The starting design is a 67-residue helical minibinder directed at a metal-binding protein from Bacillota, of which the sequence below may be a single domain.

Target sequence: MEILQELEKIIEECGVFEYGVIAPKRVSFMQEVRAMCEVNSCGTYGTRWICPPGIGSIQECRERCLEYQTMLVFTGKYELEDSFDYEGMIEGIDRFKKMVRMIDKAVNPLLTTYLLLGNEGCDRCETCTYPVAPCRFPQRVNPPIESMGIMVSELAKQIGIKYINGKNTITYFGALLF

Starting binder: GKEEEEEELMQKLMSLPAFMKENKKLYDKMKKDGKMTREEYKKELIEFLKKLNEKEKKILKKLEKKQ

Predicted starting complex, target first:
Amino acid sequence: MEILQELEKIIEECGVFEYGVIAPKRVSFMQEVRAMCEVNSCGTYGTRWICPPGIGSIQECRERCLEYQTMLVFTGKYELEDSFDYEGMIEGIDRFKKMVRMIDKAVNPLLTTYLLLGNEGCDRCETCTYPVAPCRFPQRVNPPIESMGIMVSELAKQIGIKYINGKNTITYFGALLF
Amino acid sequence: GKEEEEEELMQKLMSLPAFMKENKKLYDKMKKDGKMTREEYKKELIEFLKKLNEKEKKILKKLEKKQ
């Protein structure tokens, strides 16, 4: 309770748009959601530990999330020039990734163990070690929330935050599990 | 209108990695390669969004069955 309030204040200071709380056991994990993510993640940035199959099976992802008591879901909202503003969508991804890294740095001294999920693939290494060697930073990577098999549109409904936030906008999702 | 409905559909699905990959592919064909007009790019992207929307509906049906 007290730690949740402190974490909420931290993410507010990091600039999140909305946030909500859910117990991990109430979250649905589905292979079909992962399949939609796997094509994009693997094809765009090459194969990485945070992409399937490296991230693990749906059951392994579920079990990993269930190690935690609380899932603090948060969003970033970004303006686009129009509905087909690809560059704006990419800029939003980069801004959200930076915000997730700010959150990671801020919560690290407060939490013994946690899992911080972001919105896109890892760019921590010039060349990922997958599959030939273990990840160089296994506790520092922020897997995309959809790579865990989570349907963020349904998650938003469950916690009472908006999935769509207006004309010519895009919303990215992350989560802090602790 | 129909364009407003397509806008809402796009916004709903735009954060998905599968959408971002397809959008990059089509955007590069239009902007960098000159192989596609902007109207063709929009048309192809909307068709892809319709396919993603059908997949999402199937997922929602499975979630309802898990009750």

All structures and binding outcomes described here are computed predictions, not measurements.

The binder's first helix and the following loop lie against target Ser83, Tyr163, Ile164 and Ile170, while its second helix meets target Tyr86, Glu87 and Met89. Its third helix spans two patches. Binder Tyr41, Lys42, Leu45 and Ile46 gather around target Phe84, joined by Met10 from the first helix. Farther along, binder Ile59 and its neighbours cover a surface formed largely by target Met30, Met36 and Met151.

## Candidate 1: position 60

With glutamate in place of Leu60, in the binder's third helix, predicted binding is greatly improved. Both side chains lie against target Met151, but the glutamate also approaches target Glu154, normally an unfavourable pairing. Elsewhere, binder Lys21 gains contact with target Ser41, while hydrogen bonds from binder Ser15 and Glu56 disappear. These contacts do not readily explain the gain. Glu60 is carried forward, and this becomes the best design so far, on which new candidates are built and against which they are judged.

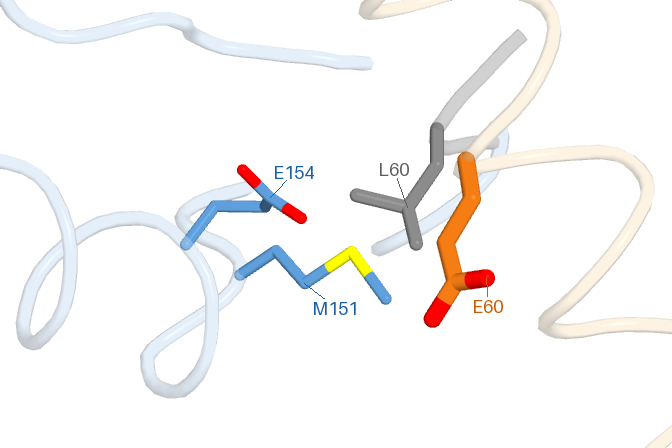
Glutamate (orange) in place of Leu60 (gray), with target Met151 and Glu154 (blue). Dashes in these pictures mark polar contacts in a single prediction; the text follows the consensus of the predictions, so the two can differ.

## Candidate 2: position 42

Leucine in place of Lys42, in the third helix, is expected to hurt binding severely. The lysine rests against target Phe84, whereas the leucine meets target Tyr86, and binder Tyr41 and Leu45 also lose the phenylalanine. The long hydrocarbon stem of lysine may help hold this cluster together.

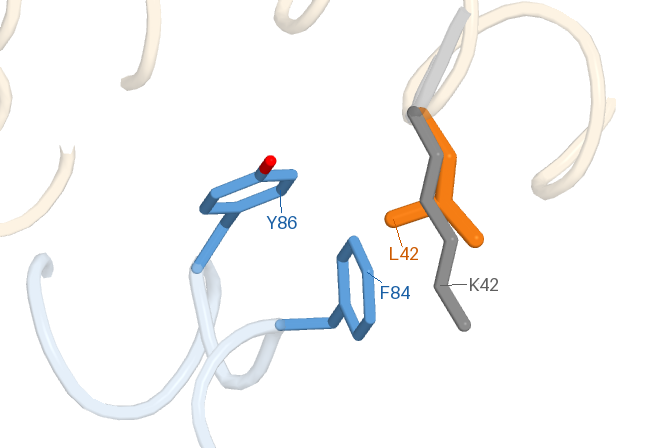
Leucine in place of Lys42 near target Phe84 and Tyr86, with the old binder laid onto the new pose.

## Candidate 3: positions 15 and 59

Leucine in place of Ser15 and glutamine in place of Ile59 together reduce predicted binding sharply. The serine, in the loop, sits against target Ile170 and Tyr172, and the isoleucine lies among the target's methionines and Val33. The variant cannot be placed reliably on the target, so crowding at the loop and a polar group in a hydrophobic patch are only possible causes.

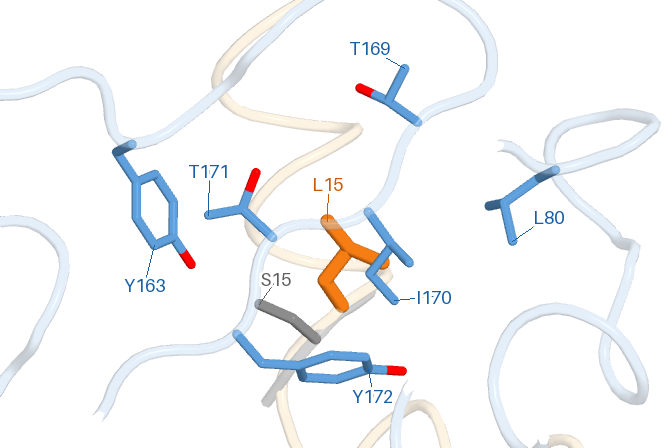
Leucine in place of Ser15, laid onto the earlier design's pose near target Tyr163, Ile170 and Tyr172.

## Candidate 4: positions 52 and 60

Predicted binding is much reduced by alanine in place of Leu52 combined with aspartate in place of Glu60. Both shorten side chains on the third helix. The alanine gives up the leucine's contact with target Met36, and the aspartate only grazes target Met151. Poorer coverage of these methionines is a plausible cause, although the two effects cannot be separated.

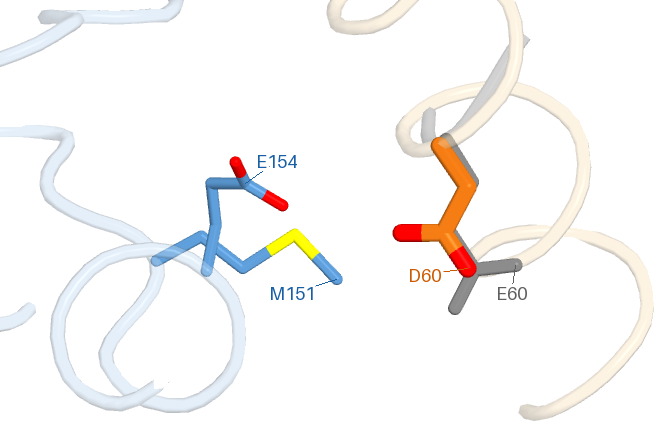
Aspartate in place of Glu60, with target Met151 and Glu154.

## Candidate 5: position 14

Isoleucine in place of Met14, in the binder's loop, leaves predicted binding essentially unchanged. The shorter, branched side chain still touches target Met89 and Ile170 but no longer reaches target Leu80, which suggests that this last contact is dispensable. The replacement is not kept.

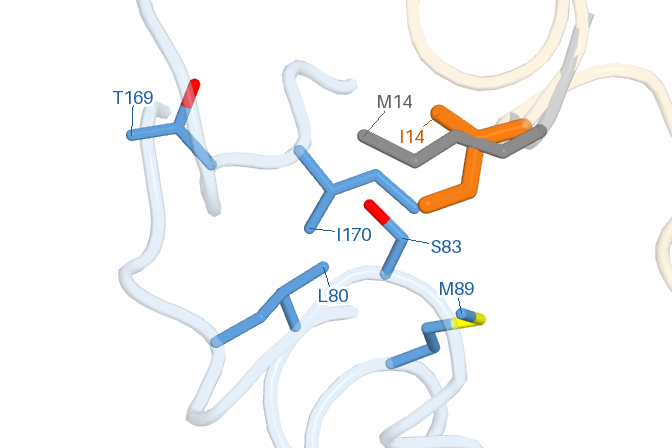
Isoleucine in place of Met14, among target Leu80, Met89 and Ile170.

## Candidate 6: positions 45 and 46

Tryptophan in place of Leu45, with leucine in place of Ile46, is expected to hurt greatly. Both original third-helix residues touch target Phe84. The tryptophan keeps that contact and extends to target Ser83, but position 46 disengages and binder Met10 loses the phenylalanine. The bulky indole, the altered branching at 46, or both may upset a close fit.

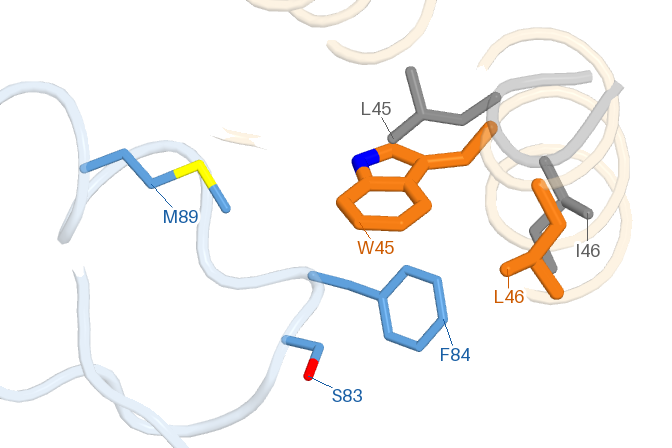
Tryptophan in place of Leu45 and leucine in place of Ile46, with target Ser83, Phe84 and Met89.

## Candidate 7: positions 15 and 63

This candidate has glutamine in place of Ser15 and valine in place of Leu63, and its predicted binding is strongly reduced. In the loop, the glutamine hydrogen-bonds to the backbone of target Tyr163 and Thr171, but the serine's contact with target Tyr172 goes, as does the backbone bond from binder Lys12 to target Tyr163. The valine retains the leucine's partners, target Met30 and Glu154. Whichever replacement is responsible, new hydrogen bonds do not guarantee a better prediction.

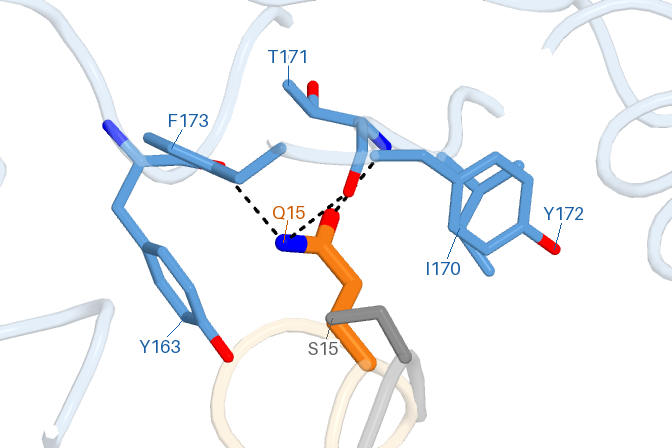
Glutamine in place of Ser15, beside target Tyr163, Ile170, Thr171 and Tyr172.

## Candidate 8: position 41

Methionine in place of Tyr41 reduces predicted binding. The tyrosine, early in the third helix, leans on target Phe84, whereas the methionine finds no lasting partner on the target. A rigid aromatic ring probably encloses the phenylalanine better than a flexible chain does.

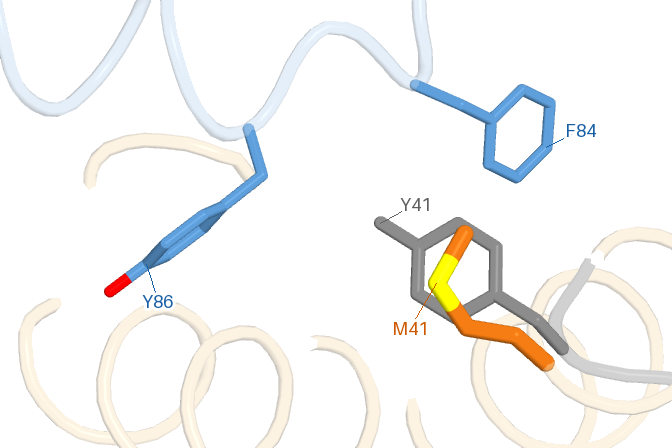
Methionine in place of Tyr41, with target Phe84 and Tyr86.

## Candidate 9: position 33

Predicted binding is about the same with glutamate in place of Asp33. Neither residue, on the second helix, engages the target steadily, and the negative charge is conserved, which is consistent with a neutral result. The binder keeps Asp33.

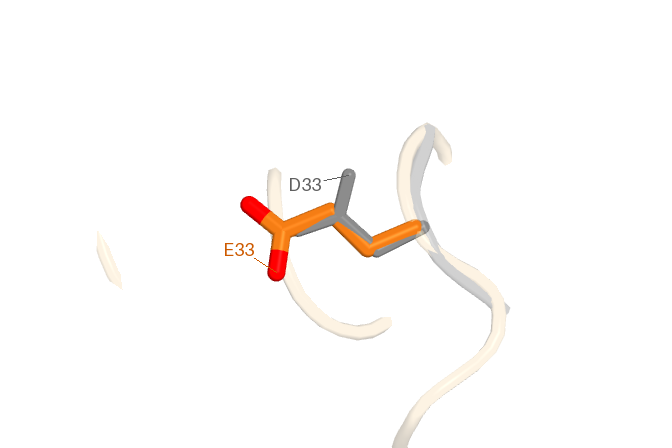
Glutamate in place of Asp33, with no target residue near enough to be drawn.

## Candidate 10: position 45

A large reduction in predicted binding follows from methionine in place of Leu45. Leucine sits firmly against target Phe84, while methionine only brushes it. Since both are hydrophobic and similar in size, the position appears to depend on leucine's branched shape.

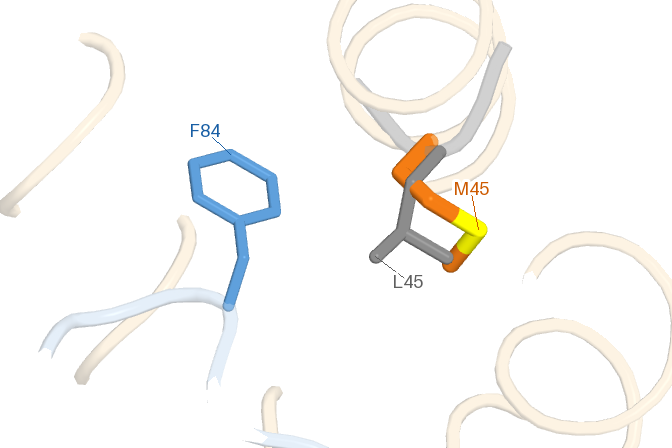
Methionine in place of Leu45, next to target Phe84.

## Candidate 11: positions 18 and 52

Leucine in place of Ala18 and tyrosine in place of Leu52 are together expected to hurt. Position 18, on the second helix, exchanges target Asn40 for target Met36, which position 52 continues to touch, and binder Lys62 loses its close fit against target Glu32. Two enlarged side chains may crowd the same methionine, though neither is tested alone.

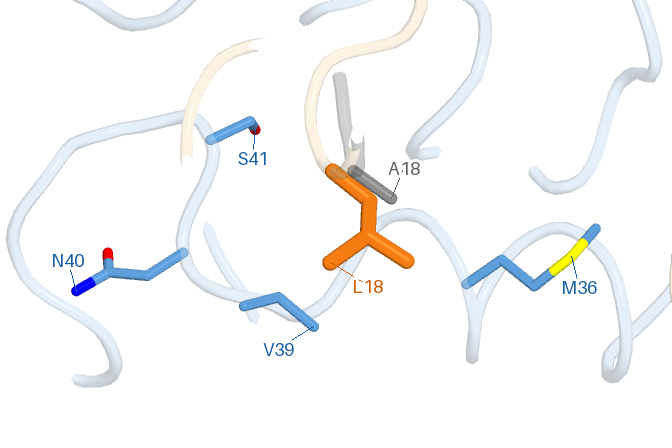
Leucine in place of Ala18, near target Met36, Val39, Asn40 and Ser41.

## Candidate 12: position 42

With tyrosine in place of Lys42, predicted binding is reduced. The new ring preserves contact with target Phe84, but neighbouring binder Tyr41 loses its own, just as it does with leucine at 42. Lysine may suit this site because it can flank the phenylalanine without displacing that neighbour.

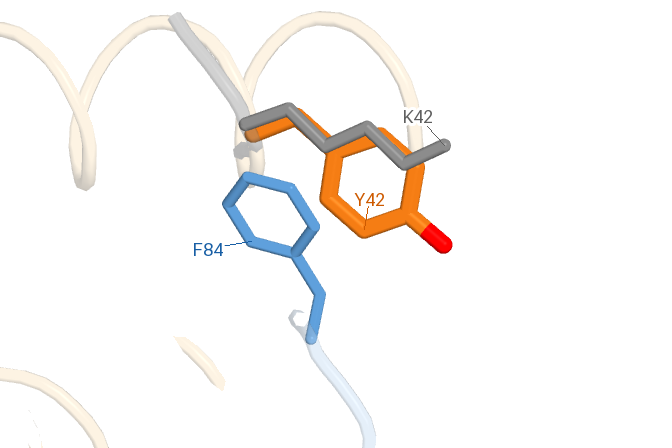
Tyrosine in place of Lys42, beside target Phe84.

## Candidate 13: position 45

Arginine in place of Leu45 is expected to hurt binding. It stays against target Phe84 and adds a hydrogen bond to the backbone of target Ser83, yet binder Met10 and Ile46 both come away from the phenylalanine. The polar gain apparently fails to repay the loosened hydrophobic cluster.

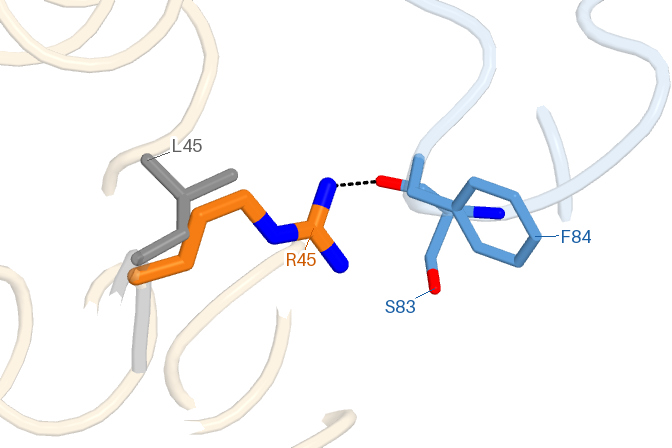
Arginine in place of Leu45, with target Ser83 and Phe84.

## Candidate 14: positions 12 and 27

Glutamate in place of Lys12, paired with histidine in place of Tyr27, lowers predicted binding. On the first helix, position 12 keeps its backbone bond to target Tyr163 and gains contact with target Ile164. On the second, histidine still touches target Tyr86 and hydrogen-bonds to target Glu87, but lies less snugly against the latter. Either the charge reversal or the smaller ring could account for the loss.

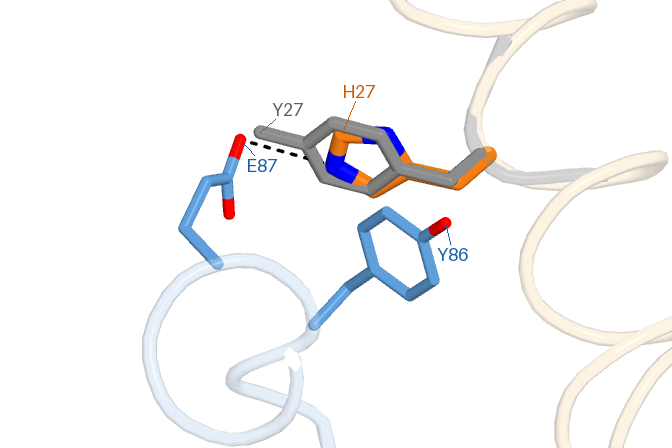
Histidine in place of Tyr27, with target Tyr86 and Glu87.

## Candidate 15: position 60

Predicted binding falls steeply with isoleucine in place of Glu60. The replacement removes the like-charge pairing with target Glu154 and might seem a good match for target Met151, but no dependable bound arrangement emerges to inspect. As leucine also fares far worse than glutamate, this position seems to prefer a long polar side chain to an aliphatic one.

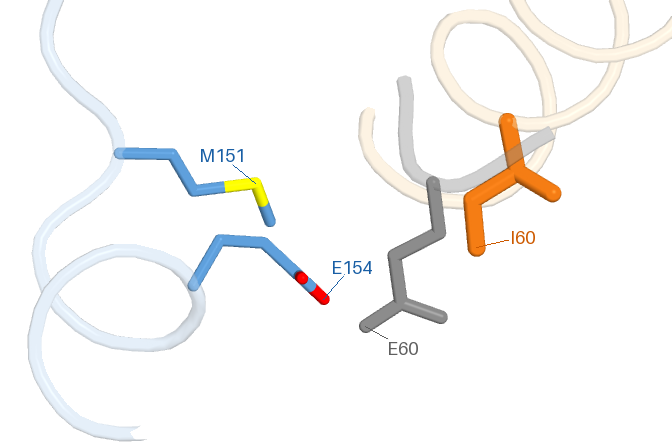
Isoleucine in place of Glu60, laid onto the earlier design's pose beside target Met151 and Glu154.

## Candidate 16: positions 7 and 23

Tyrosine in place of Glu7 and tryptophan in place of Asn23 greatly reduce predicted binding. On the first helix, the glutamate's hydrogen bond to target Ser83 is lost, and the tyrosine forms no stable contact. On the second, tryptophan spreads beyond target Tyr86 to target Phe84 and Met89, while binder Leu52 leaves target Met36. The cost may lie in the missing bond or in intrusion on the phenylalanine cluster.

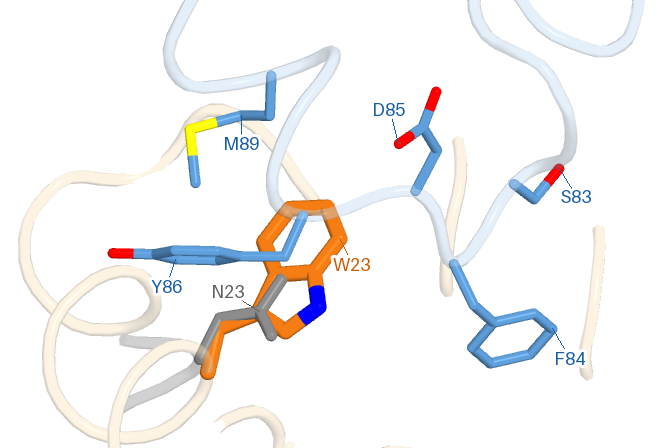
Tryptophan in place of Asn23, among target Phe84, Tyr86 and Met89.

## Candidate 17: positions 10 and 12

Isoleucine in place of Met10, together with phenylalanine in place of Lys12, is expected to hurt badly. Beforehand, these first-helix residues supply a contact with target Phe84 and a backbone bond to target Tyr163, respectively. The variant's placement is too uncertain to show what becomes of either, so the cause remains unresolved.

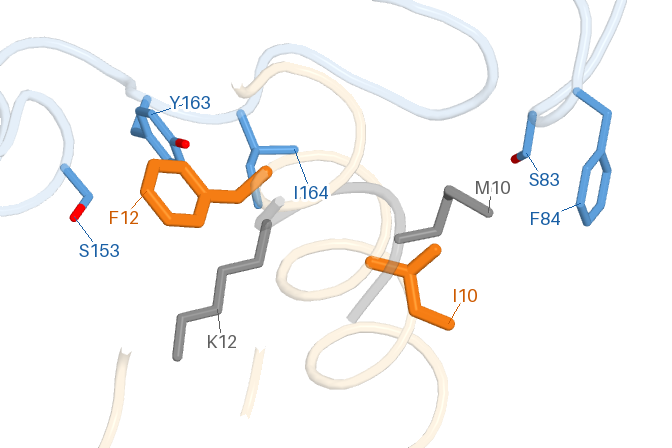
Isoleucine in place of Met10 and phenylalanine in place of Lys12, laid onto the earlier design's pose near target Phe84, Tyr163 and Ile164.

## Candidate 18: positions 14 and 56

With glutamine in place of Met14 and phenylalanine in place of Glu56, predicted binding is improved. In the loop, glutamine gives up target Leu80 and Met89, stays against target Ile170 and hydrogen-bonds to the backbone of target Thr169. On the third helix, phenylalanine touches target Met151 as the glutamate did, and aromatic rings generally pair well with methionine. Binder Leu63 now reaches that methionine too, and binder Glu60 is no longer close to the charge of target Glu154. Either replacement could supply the gain, and both are carried forward.

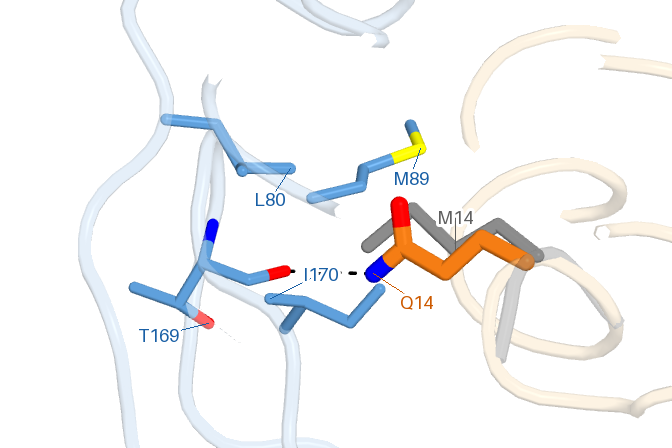
Glutamine in place of Met14, with target Leu80, Met89, Thr169 and Ile170.

## The resulting design

The best design overall is candidate 18, whose predicted binding is greatly improved over the start and whose interface is modelled with confidence. It carries glutamine in place of Met14, phenylalanine in place of Glu56 and glutamate in place of Leu60.

Final binder: GKEEEEEELMQKLQSLPAFMKENKKLYDKMKKDGKMTREEYKKELIEFLKKLNEKFKKIEKKLEKKQ

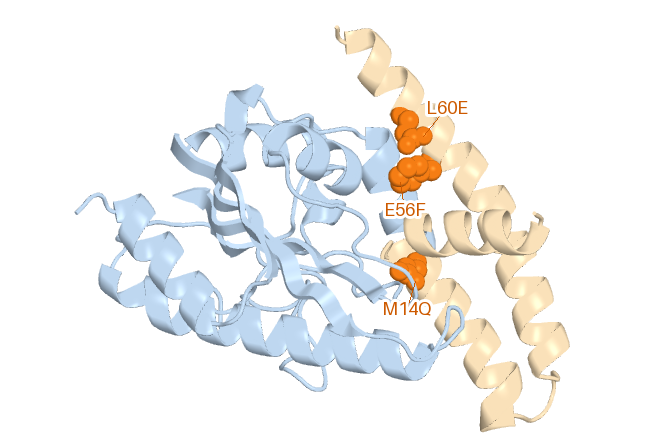
The final complex, with the target pale blue, the binder pale orange and the side chains that differ from the start as orange spheres.

The predictions most consistently favour a closely fitted enclosure for target Phe84: an aromatic Tyr41, a slender Lys42 and a branched Leu45 on the binder, supported by its Met10 and Ile46. Every single replacement tried at 41, 42 or 45 is expected to hurt, even those that remain hydrophobic.

Over the target's methionines, the favoured binder presents hydrophobic Leu52, Phe56, Ile59 and Leu63, although these positions are tested only in pairs of replacements. Position 60 is the exception, where glutamate is strongly preferred to leucine or isoleucine. Paired replacements also tentatively favour a small Ser15 against the target's strand, a glutamine at 14 that can reach its backbone, and Tyr27 beside target Tyr86 and Glu87.

The changes to avoid, on these predictions, are aliphatic residues at 60, probably added bulk at 15, 18 and 23, and any new contact gained at the expense of the cluster around target Phe84.